# Side-chain preferences of a minibinder against a hemolysin-III family protein

A phenylalanine touched by both helices of the binder marks this largely hydrophobic site on a hemolysin-III family protein from Eurotiomycetidae. The starting design is a 72-residue minibinder, and each mutant is made from the running best and compared with it. All structures and all shifts in binding come from computation, and none has been checked by experiment.

Target sequence: MALYQRLSRSRSDGMRDQSTATNTFQPLAAVKQPRTKYRLFTATEVPLWYAHNSFLLTGYRPVTQSIRLCLESLRYLHNETVNIYSHLVPAGIAVISNGVFHLYFRNRYPTASWAGQLAFHVYLCTSILCFGISSIYHTLLCHSEDYVKLWALLDYVAIIFQTLGSFISGIYVSFYCEPGLQKLYWTMVFPPPLLFSSALFYGLLNSFSS

Starting binder sequence: MKKKDDDDDDDDFKEVFKIVLSYFFKVFKLMLKTLLKRVKKKKKKGGGNDDDVKKLLIFLIFFFPNFYSIIY

Co-folded model of the target and the binder:
């Protein structure tokens, strides 16, 4: 097959049809850009990077490329509503728990060691970040492919550090008055999150240098 | 046509993530085994010390939001 025919067909059939269809072919549902913010699309009416879950056939928000429009979607039902609130509510609970715990410790144990208080705050803060990042990921899922990739990556990182936070507090409490065992288990759990983050950063640098 | 560089990076990242989680789960199991052994040992001595049971229960509760995040 001639090179000109292969390149022309490849652009038409492959990436050009998909990305050009959003820009050039103007799919009928996407071109109509509903003036109401409540119109939801089917899996066939949105890009593949957005509709990759084969079990979600309907309820897709339009691709917005606007953080404001993604945030406004919290007010109506769509196929990500449950995912957003199932992470946002625990994040809110963790914020409230962190504040209540801080006030409780200062009021009840003003002279007690702050090491236990710090460990519990770390636990709750990593949980707040993890649930918060997950809710942001699901909120911004309809924004753009770059945002989906970024926030998915941040969500994986947040899960790893939430696990570390759980170990920090769990080791402190479970092996209280056993500093040898505390140090042993803390030494075992700190390196993997750091190595994971370093590998991620190195991969990002290689992506930019390419 | 497969975009090898993007797919390989994504697969490598997910593999490292799974390895790290698997390592954490092994450490979690080791700690759980240790705490369960302490509860059994103190019951045999007739101590009846609820402190070890409380430490075990608190340990499990601290990991509940973490398991929730992994599953959902």
């Amino acid at each position: 097959m001639a090179l000109y025919q292969r390149l022309s067909r490849s652009r038409s059939d492959g990436m050009r049809d998909q990305s050009t269809a959003t820009n050039t072919f103007q799919p009928l549902a996407a071109v109509k850009q509903p003036r109401t913010k409540y119109r939801l699309f089917t899996a066939t009416e949105v890009p593949l990077w957005y509709a990759h879950n084969s079990f979600l056939l309907t309820g897709y928000r339009p691709v917005t490329q606007s953080i404001r429009l993604c945030l406004e979607s919290l007010r109506y039902l769509h196929n990500e509503t449950v995912n957003i609130y199932s992470h946002l509510v625990p994040a809110g609970i963790a914020v409230i728990s962190n504040g209540v715990f801080h006030l409780y410790f200062r009021n009840r144990y003003p002279t007690a060691s702050w090491a236990g208080q710090l460990a519990f705050h770390v636990y709750l803060c990593t949980s707040i970040l993890c649930f918060g990042i997950s809710s942001i990921y699901h909120t911004l899922l309809c924004h753009s492919e770059d945002y989906v990739k970024l926030w998915a990556l941040l969500d994986y990182v947040a899960i790893i550090f939430q696990t570390l936070g759980s170990f920090i507090s769990g080791i402190y409490v479970s092996f209280y008055c056993e500093p040898g065992l505390q140090k042993l288990y803390w030494t075992m759990v700190f390196p993997p999150p750091l190595l994971f983050s370093s590998a991620l950063f190195y991969g990002l640098l290689n992506s930019f240098s390419s | 046509m497969k975009k090898k560089d993007d797919d390989d990076d994504d697969d490598d990242f997910k593999e490292v993530f799974k390895i790290v989680l698997s390592y954490f789960f092994k450490v979690f199991k080791l700690m759980l085994k240790t705490l369960l052994k302490r509860v059994k040992k103190k019951k045999k001595k007739g101590g009846g010390n609820d402190d070890d049971v409380k430490k075990l229960l608190i340990f499990l509760i601290f990991f509940f939001p973490n398991f929730y995040s992994i599953i959902y």

## 1. Leu30Ala

Leu30Ala, in the binder's first helix, is predicted to be neutral and is not kept. Leucine rests against target Tyr185, which alanine hardly reaches, so this contact appears to contribute little.

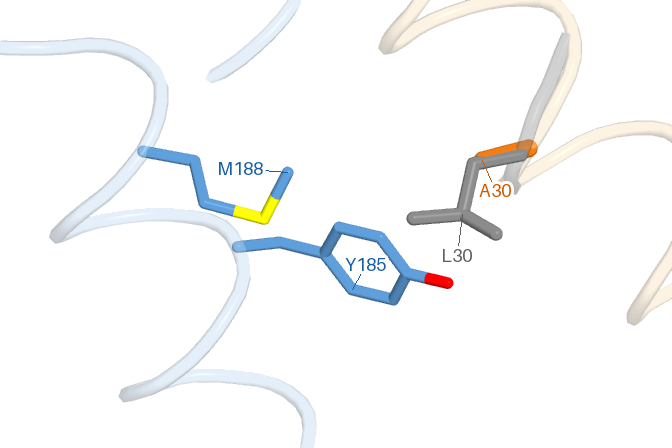
Leu30Ala is shown with the old side chain in gray, the new one in orange, and target Tyr185 and Met188 in blue. Throughout, dashed lines are the polar contacts of just the one model drawn; a bond that most other predictions lack is treated as absent in the text.

## 2. Phe13Trp and Tyr68Leu

Together, Phe13Trp and Tyr68Leu leave the modelled interaction about the same, and neither is retained. In the first helix, tryptophan keeps the contacts with target Leu153, Tyr156 and Leu200 but loses Phe196. In the second, leucine gives up tyrosine's hydrogen bond to the target Ser86 backbone and its packing against Pro90 and Phe131. The contacts do not explain why these losses are tolerated.

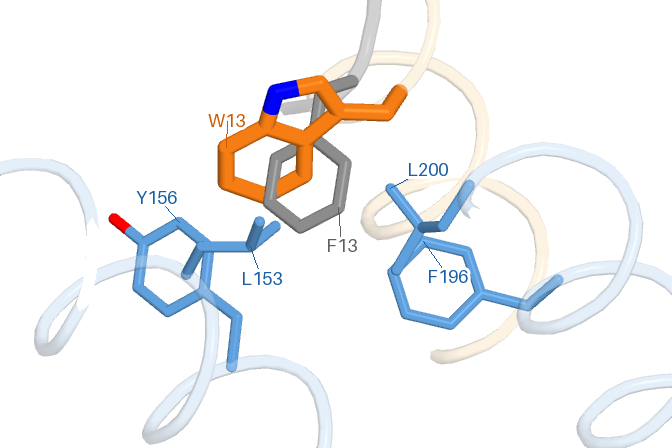
Phe13Trp is shown with target Leu153, Tyr156, Phe196 and Leu200.

## 3. Leu30Tyr

The prediction for Leu30Tyr is neutral, so leucine stays. Tyrosine lies against target Tyr185 as leucine does, and binder Lys55 gains a backbone hydrogen bond to target Ser174. Small, aliphatic and aromatic residues fare alike at position 30, suggesting a permissive spot.

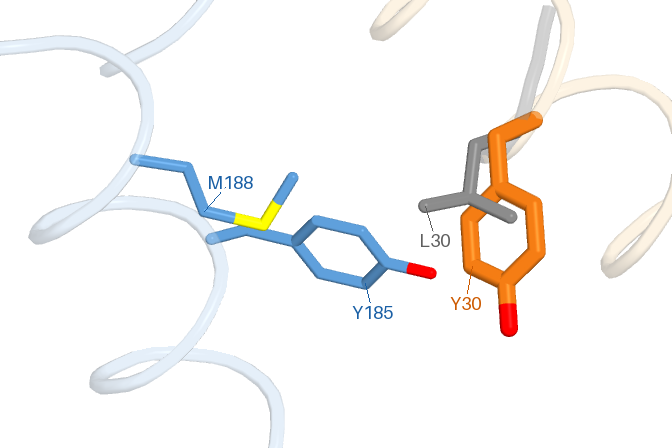
Leu30Tyr appears beside target Tyr185 and Met188.

## 4. Phe13Asp

Phe13Asp is predicted neither to stabilize nor to destabilize the complex and is set aside. Aspartate still meets target Leu153 and Leu200 but loses Tyr156 and Phe196. A charge beside hydrophobic residues is usually costly, so the position may be partly exposed to solvent.

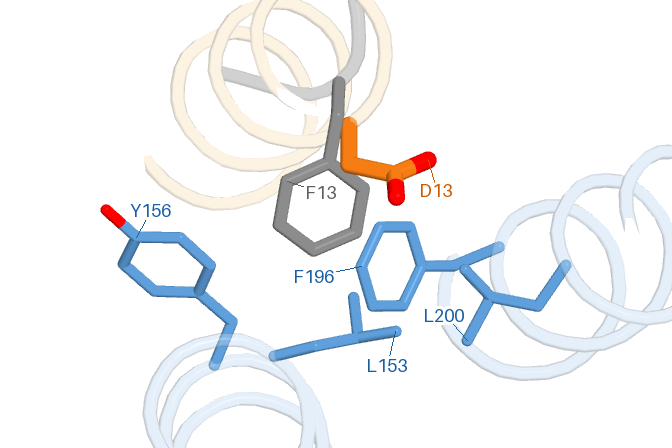
Phe13Asp is drawn with target Leu153, Tyr156, Phe196 and Leu200.

## 5. Phe24Tyr

With Phe24Tyr, the modelled interaction is essentially unchanged, and the running best stands. This first-helix ring sits among target Ile160, Thr163, Phe167, Val189, Pro192 and Pro193. Tyrosine loses Ile160 and adds a hydrogen bond to the Val189 backbone, which may only repay the cost of burying a hydroxyl.

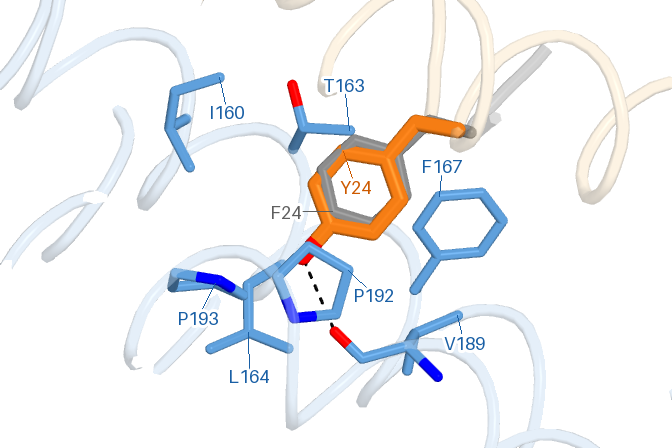
Phe24Tyr is shown among target Ile160, Thr163, Phe167, Val189, Pro192 and Pro193.

## 6. Tyr23Leu

Tyr23Leu is predicted to be neutral and is not carried forward. Leucine preserves this first-helix contact with target Pro192 but loses both the packing and the backbone hydrogen bond at target Met188. Binder Val27 newly meets target Val189, possibly compensating.

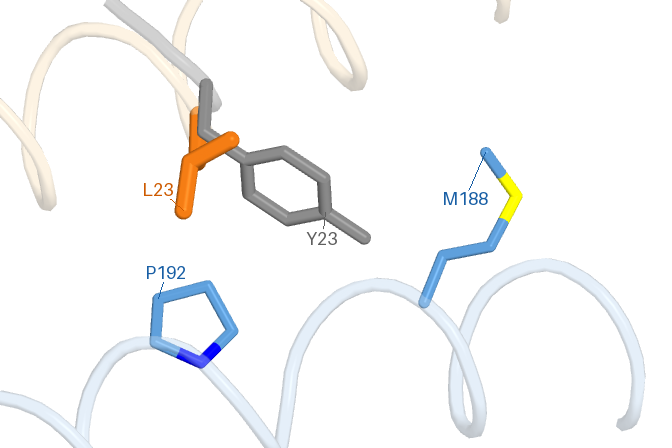
Tyr23Leu appears with target Met188 and Pro192.

## 7. Leu21Val and Phe62Met

Combining Leu21Val with Phe62Met makes no clear difference to the modelled interaction, and both are dropped. The shorter valine largely withdraws from target Ile160. In the second helix, methionine keeps target Phe120, Tyr123, Ser169 and Gly170 as neighbors, but the Val173 contact and the backbone hydrogen bond to Ser166 disappear. An aromatic ring seems unnecessary at position 62.

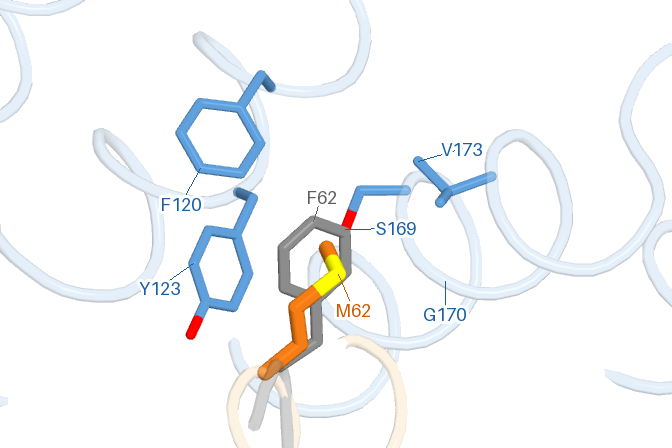
Phe62Met is shown with target Phe120, Tyr123, Ser169, Gly170 and Val173.

## 8. Phe17Asp and Ile58Met

The mutant carrying Phe17Asp and Ile58Met is predicted to be neutral and is not adopted. Aspartate retains target Tyr156 and Ile160 but loses Ile159 and Phe196, while methionine takes over isoleucine's contact with target Val173. Neighbors in the first helix may cover for the missing ring, since binder Lys14 now reaches target Tyr156 and binder Leu21 reaches target Ile159.

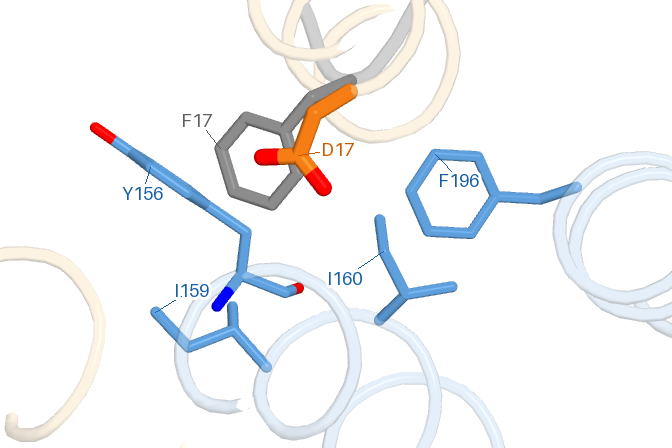
Phe17Asp is drawn beside target Tyr156, Ile159, Ile160 and Phe196.

## 9. Lys55Thr

Lys55Thr leaves the predicted stability of the complex about where it is, so lysine remains. Both residues lean on target Ser174 from the second helix, which suggests that neither lysine's length nor its charge matters much here.

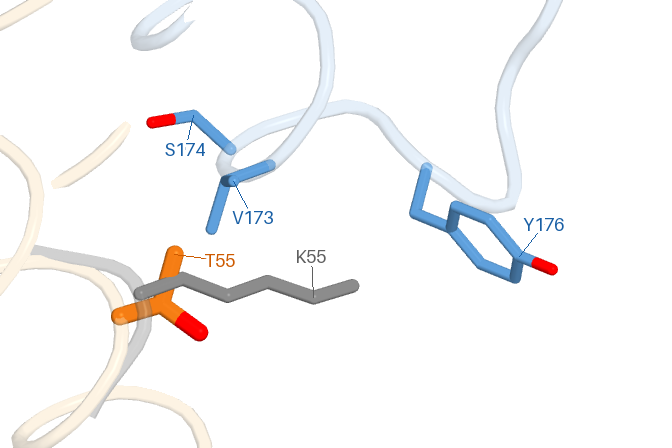
Lys55Thr appears near target Val173, Ser174 and Tyr176.

## 10. Phe24Gln

Phe24Gln has a neutral predicted effect and is not kept. Glutamine holds on to target Ile160, Thr163 and Phe167 and hydrogen-bonds to the Ile160 backbone, but loses Val189, Pro192 and Pro193. The new bond, along with fresh contacts from binder Phe59 to target Gly170 and Ser174, may offset the reduced packing.

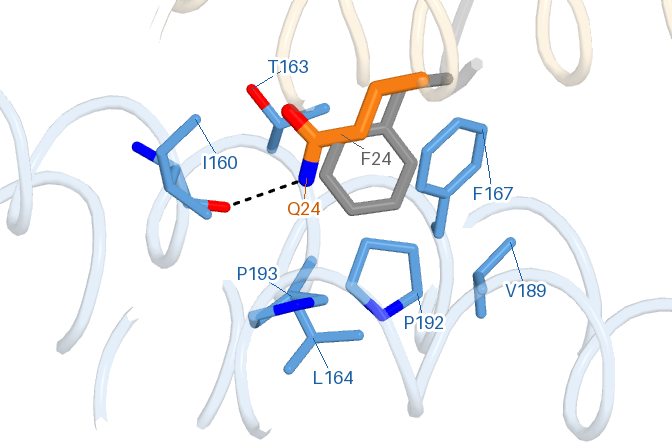
Phe24Gln is shown among target Ile160, Thr163, Phe167, Val189, Pro192 and Pro193.

## 11. Phe13Ala and Ser69Asn

The modelled interaction holds steady with Phe13Ala and Ser69Asn, and neither goes forward. Alanine loses target Tyr156 and only grazes Leu153, Phe196 and Leu200. Near the end of the second helix, asparagine preserves serine's hydrogen bond to target Gln162 and adds contact with Phe131. This mutant alone cannot separate the two effects.

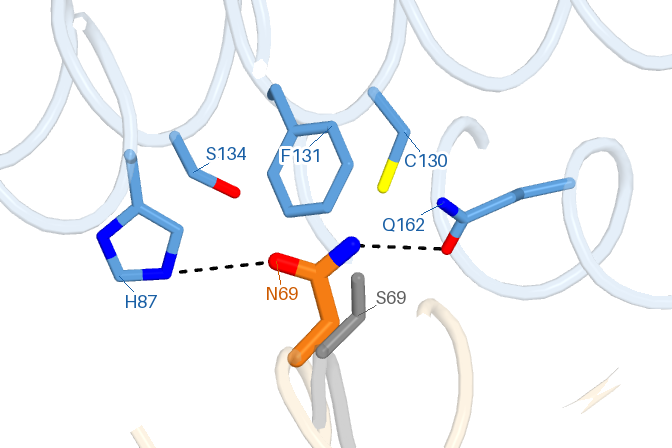
Ser69Asn is drawn with target His87, Cys130, Phe131, Ser134 and Gln162.

## 12. Phe13Ala

On its own, Phe13Ala is predicted to be neutral, and the starting design remains the running best. Most of the ring's packing again disappears, while binder Phe17 gains target Leu3. Tolerance of alanine therefore does not appear to depend on Ser69Asn.

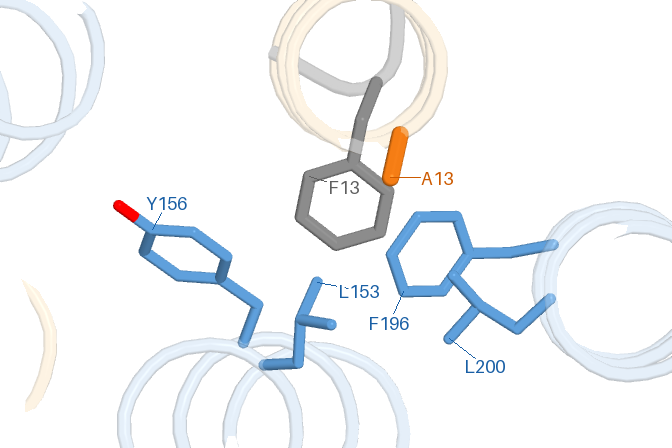
Phe13Ala appears with target Leu153, Tyr156, Phe196 and Leu200.

## 13. Phe62Leu

Phe62Leu is predicted to stabilize the complex, and this mutant becomes the running best. Leucine keeps the packing against target Phe120, Tyr123 and Ser169, and its backbone still hydrogen-bonds to Tyr123 and Ser166, although it no longer reaches Gly170 or Val173. Elsewhere, binder Asn66 adds packing against target Gln162 and binder Val27 against target Tyr185, while binder Leu35 loses target Phe175.

A compact, branched side chain may fit this hollow better than a broad ring or the longer methionine, though methionine is tested only alongside another mutation.

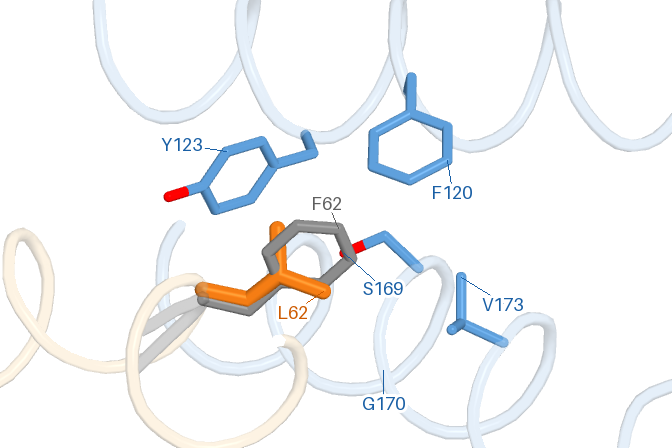
Phe62Leu is shown with target Phe120, Tyr123, Ser169, Gly170 and Val173.

## 14. Leu35Ser and Phe63Trp

With Leu35Ser and Phe63Trp, the modelled interaction gets much weaker, and both are rejected. Serine nearly abandons leucine's first-helix contact with target Ser174. Tryptophan keeps target Ser166 and Phe167 and extends to Thr163, while nearby binder Asn66 loses its hydrogen bond to target Gln162.

The larger ring may crowd this polar patch, or serine may remove useful hydrophobic support. New contacts elsewhere, including a hydrogen bond from binder Thr34 to target Tyr185, do not make up the loss, which cannot be assigned to either mutation alone.

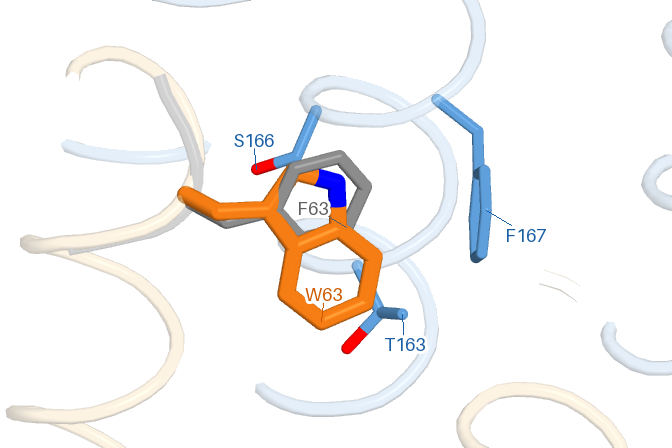
Phe63Trp is drawn beside target Thr163, Ser166 and Phe167.

## 15. Pro65Lys

Pro65Lys, in the second helix, is predicted to be deleterious and is discarded. Proline touches target Phe131, whereas lysine also reaches Tyr123, Ser127 and Gln162 and hydrogen-bonds to Ser127 and Ser166. However, binder Leu62 loses target Phe120, and binder Asn66 trades its hydrogen bond and packing with target Gln162 for a bond to target Ser166. Burying a charge and disturbing these neighbors probably costs more than the added contacts return.

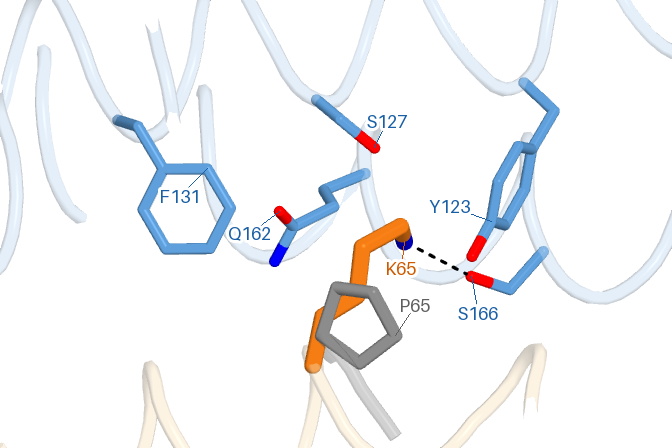
Pro65Lys appears among target Tyr123, Ser127, Phe131, Gln162 and Ser166.

## 16. Asp9Phe and Val16Leu

With Asp9Phe and Val16Leu, the modelled interaction gets stronger, and both join Phe62Leu in the running best. Aspartate has no lasting contact with the target, whereas phenylalanine lies against target Leu200 and Gly203, where glycine's lack of a side chain plausibly leaves room for a ring. Leucine meets target Phe196 as valine does.

Along the same helix, binder Asp7 gains a salt bridge to target Lys149, and binder Phe13 adds target Val157 and Ala199. The pair appears to lengthen the first helix's hydrophobic face, but neither mutation is tested separately.

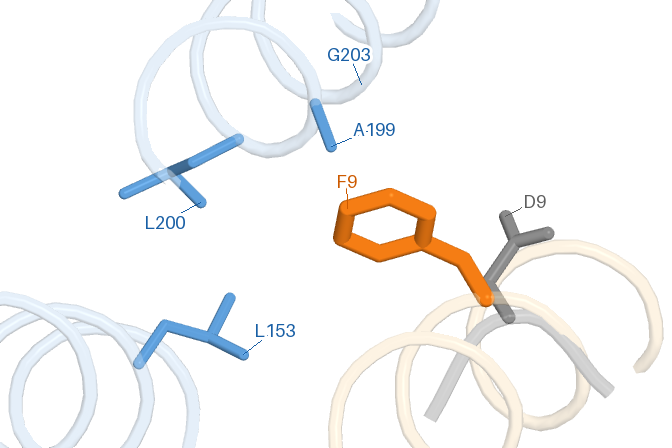
Asp9Phe is shown with target Leu153, Ala199, Leu200 and Gly203.

## 17. Phe13Ala

In this new background, Phe13Ala is predicted to be neutral and is not retained. Alanine loses target Tyr156, Val157 and Ala199 and only brushes Leu153, Phe196 and Leu200. Contacts nearer the binder's N terminus may compensate: its Lys3 forms a salt bridge with target Glu145, its Asp6 hydrogen-bonds to target Ser207, and its Phe9 reaches target Leu204.

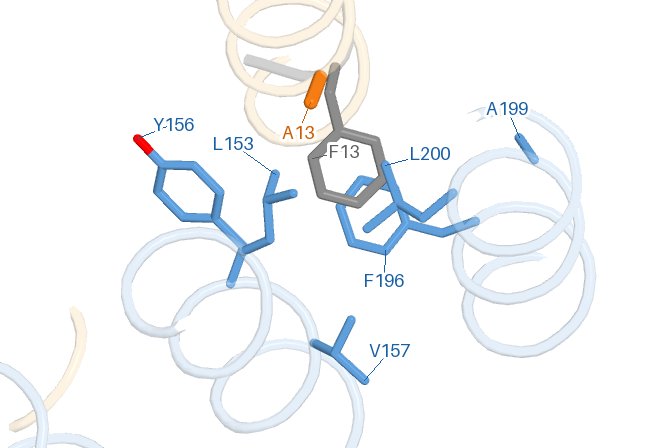
Phe13Ala is drawn with target Leu153, Tyr156, Val157, Phe196, Ala199 and Leu200.

## The final design

The overall best carries Asp9Phe, Val16Leu and Phe62Leu. Its modelled interaction is much stronger than that of the starting design, and its interface is predicted with confidence.

Final binder sequence: MKKKDDDDFDDDFKELFKIVLSYFFKVFKLMLKTLLKRVKKKKKKGGGNDDDVKKLLIFLILFFPNFYSIIY

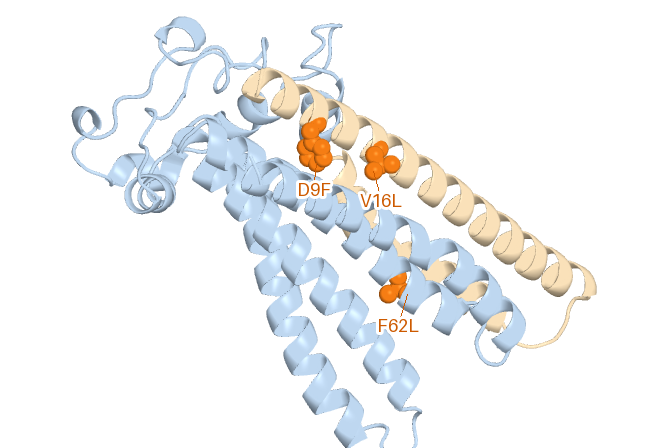
The whole final complex is shown with the target in pale blue, the binder in pale orange, and the side chains that differ from the start as orange spheres.

## What this target wants from a binder

The predictions favor a long hydrophobic face on the first helix, including the pairing of an aromatic residue at binder position 9, against target Leu200 and Gly203, with leucine at 16, against target Phe196. Binder Phe24, Val27, Phe28, Met31 and Phe63 surround target Phe167, although position 24 also accepts tyrosine or glutamine, and positions 27, 28 and 31 are untested. Binder positions 13, 23, 30 and 55 tolerate the substitutions tried, so even extensive packing, as at 13, need not make a residue essential.

On the second helix, the predictions favor leucine at position 62, against target Phe120, Tyr123 and Ser169. They also appear to favor a polar residue at 66 bonded to target Gln162, since both mutants predicted to destabilize the complex lose that bond from asparagine. They argue against a long, charged lysine in place of binder Pro65, and against combining a bulky tryptophan at 63 with a small, polar serine at 35.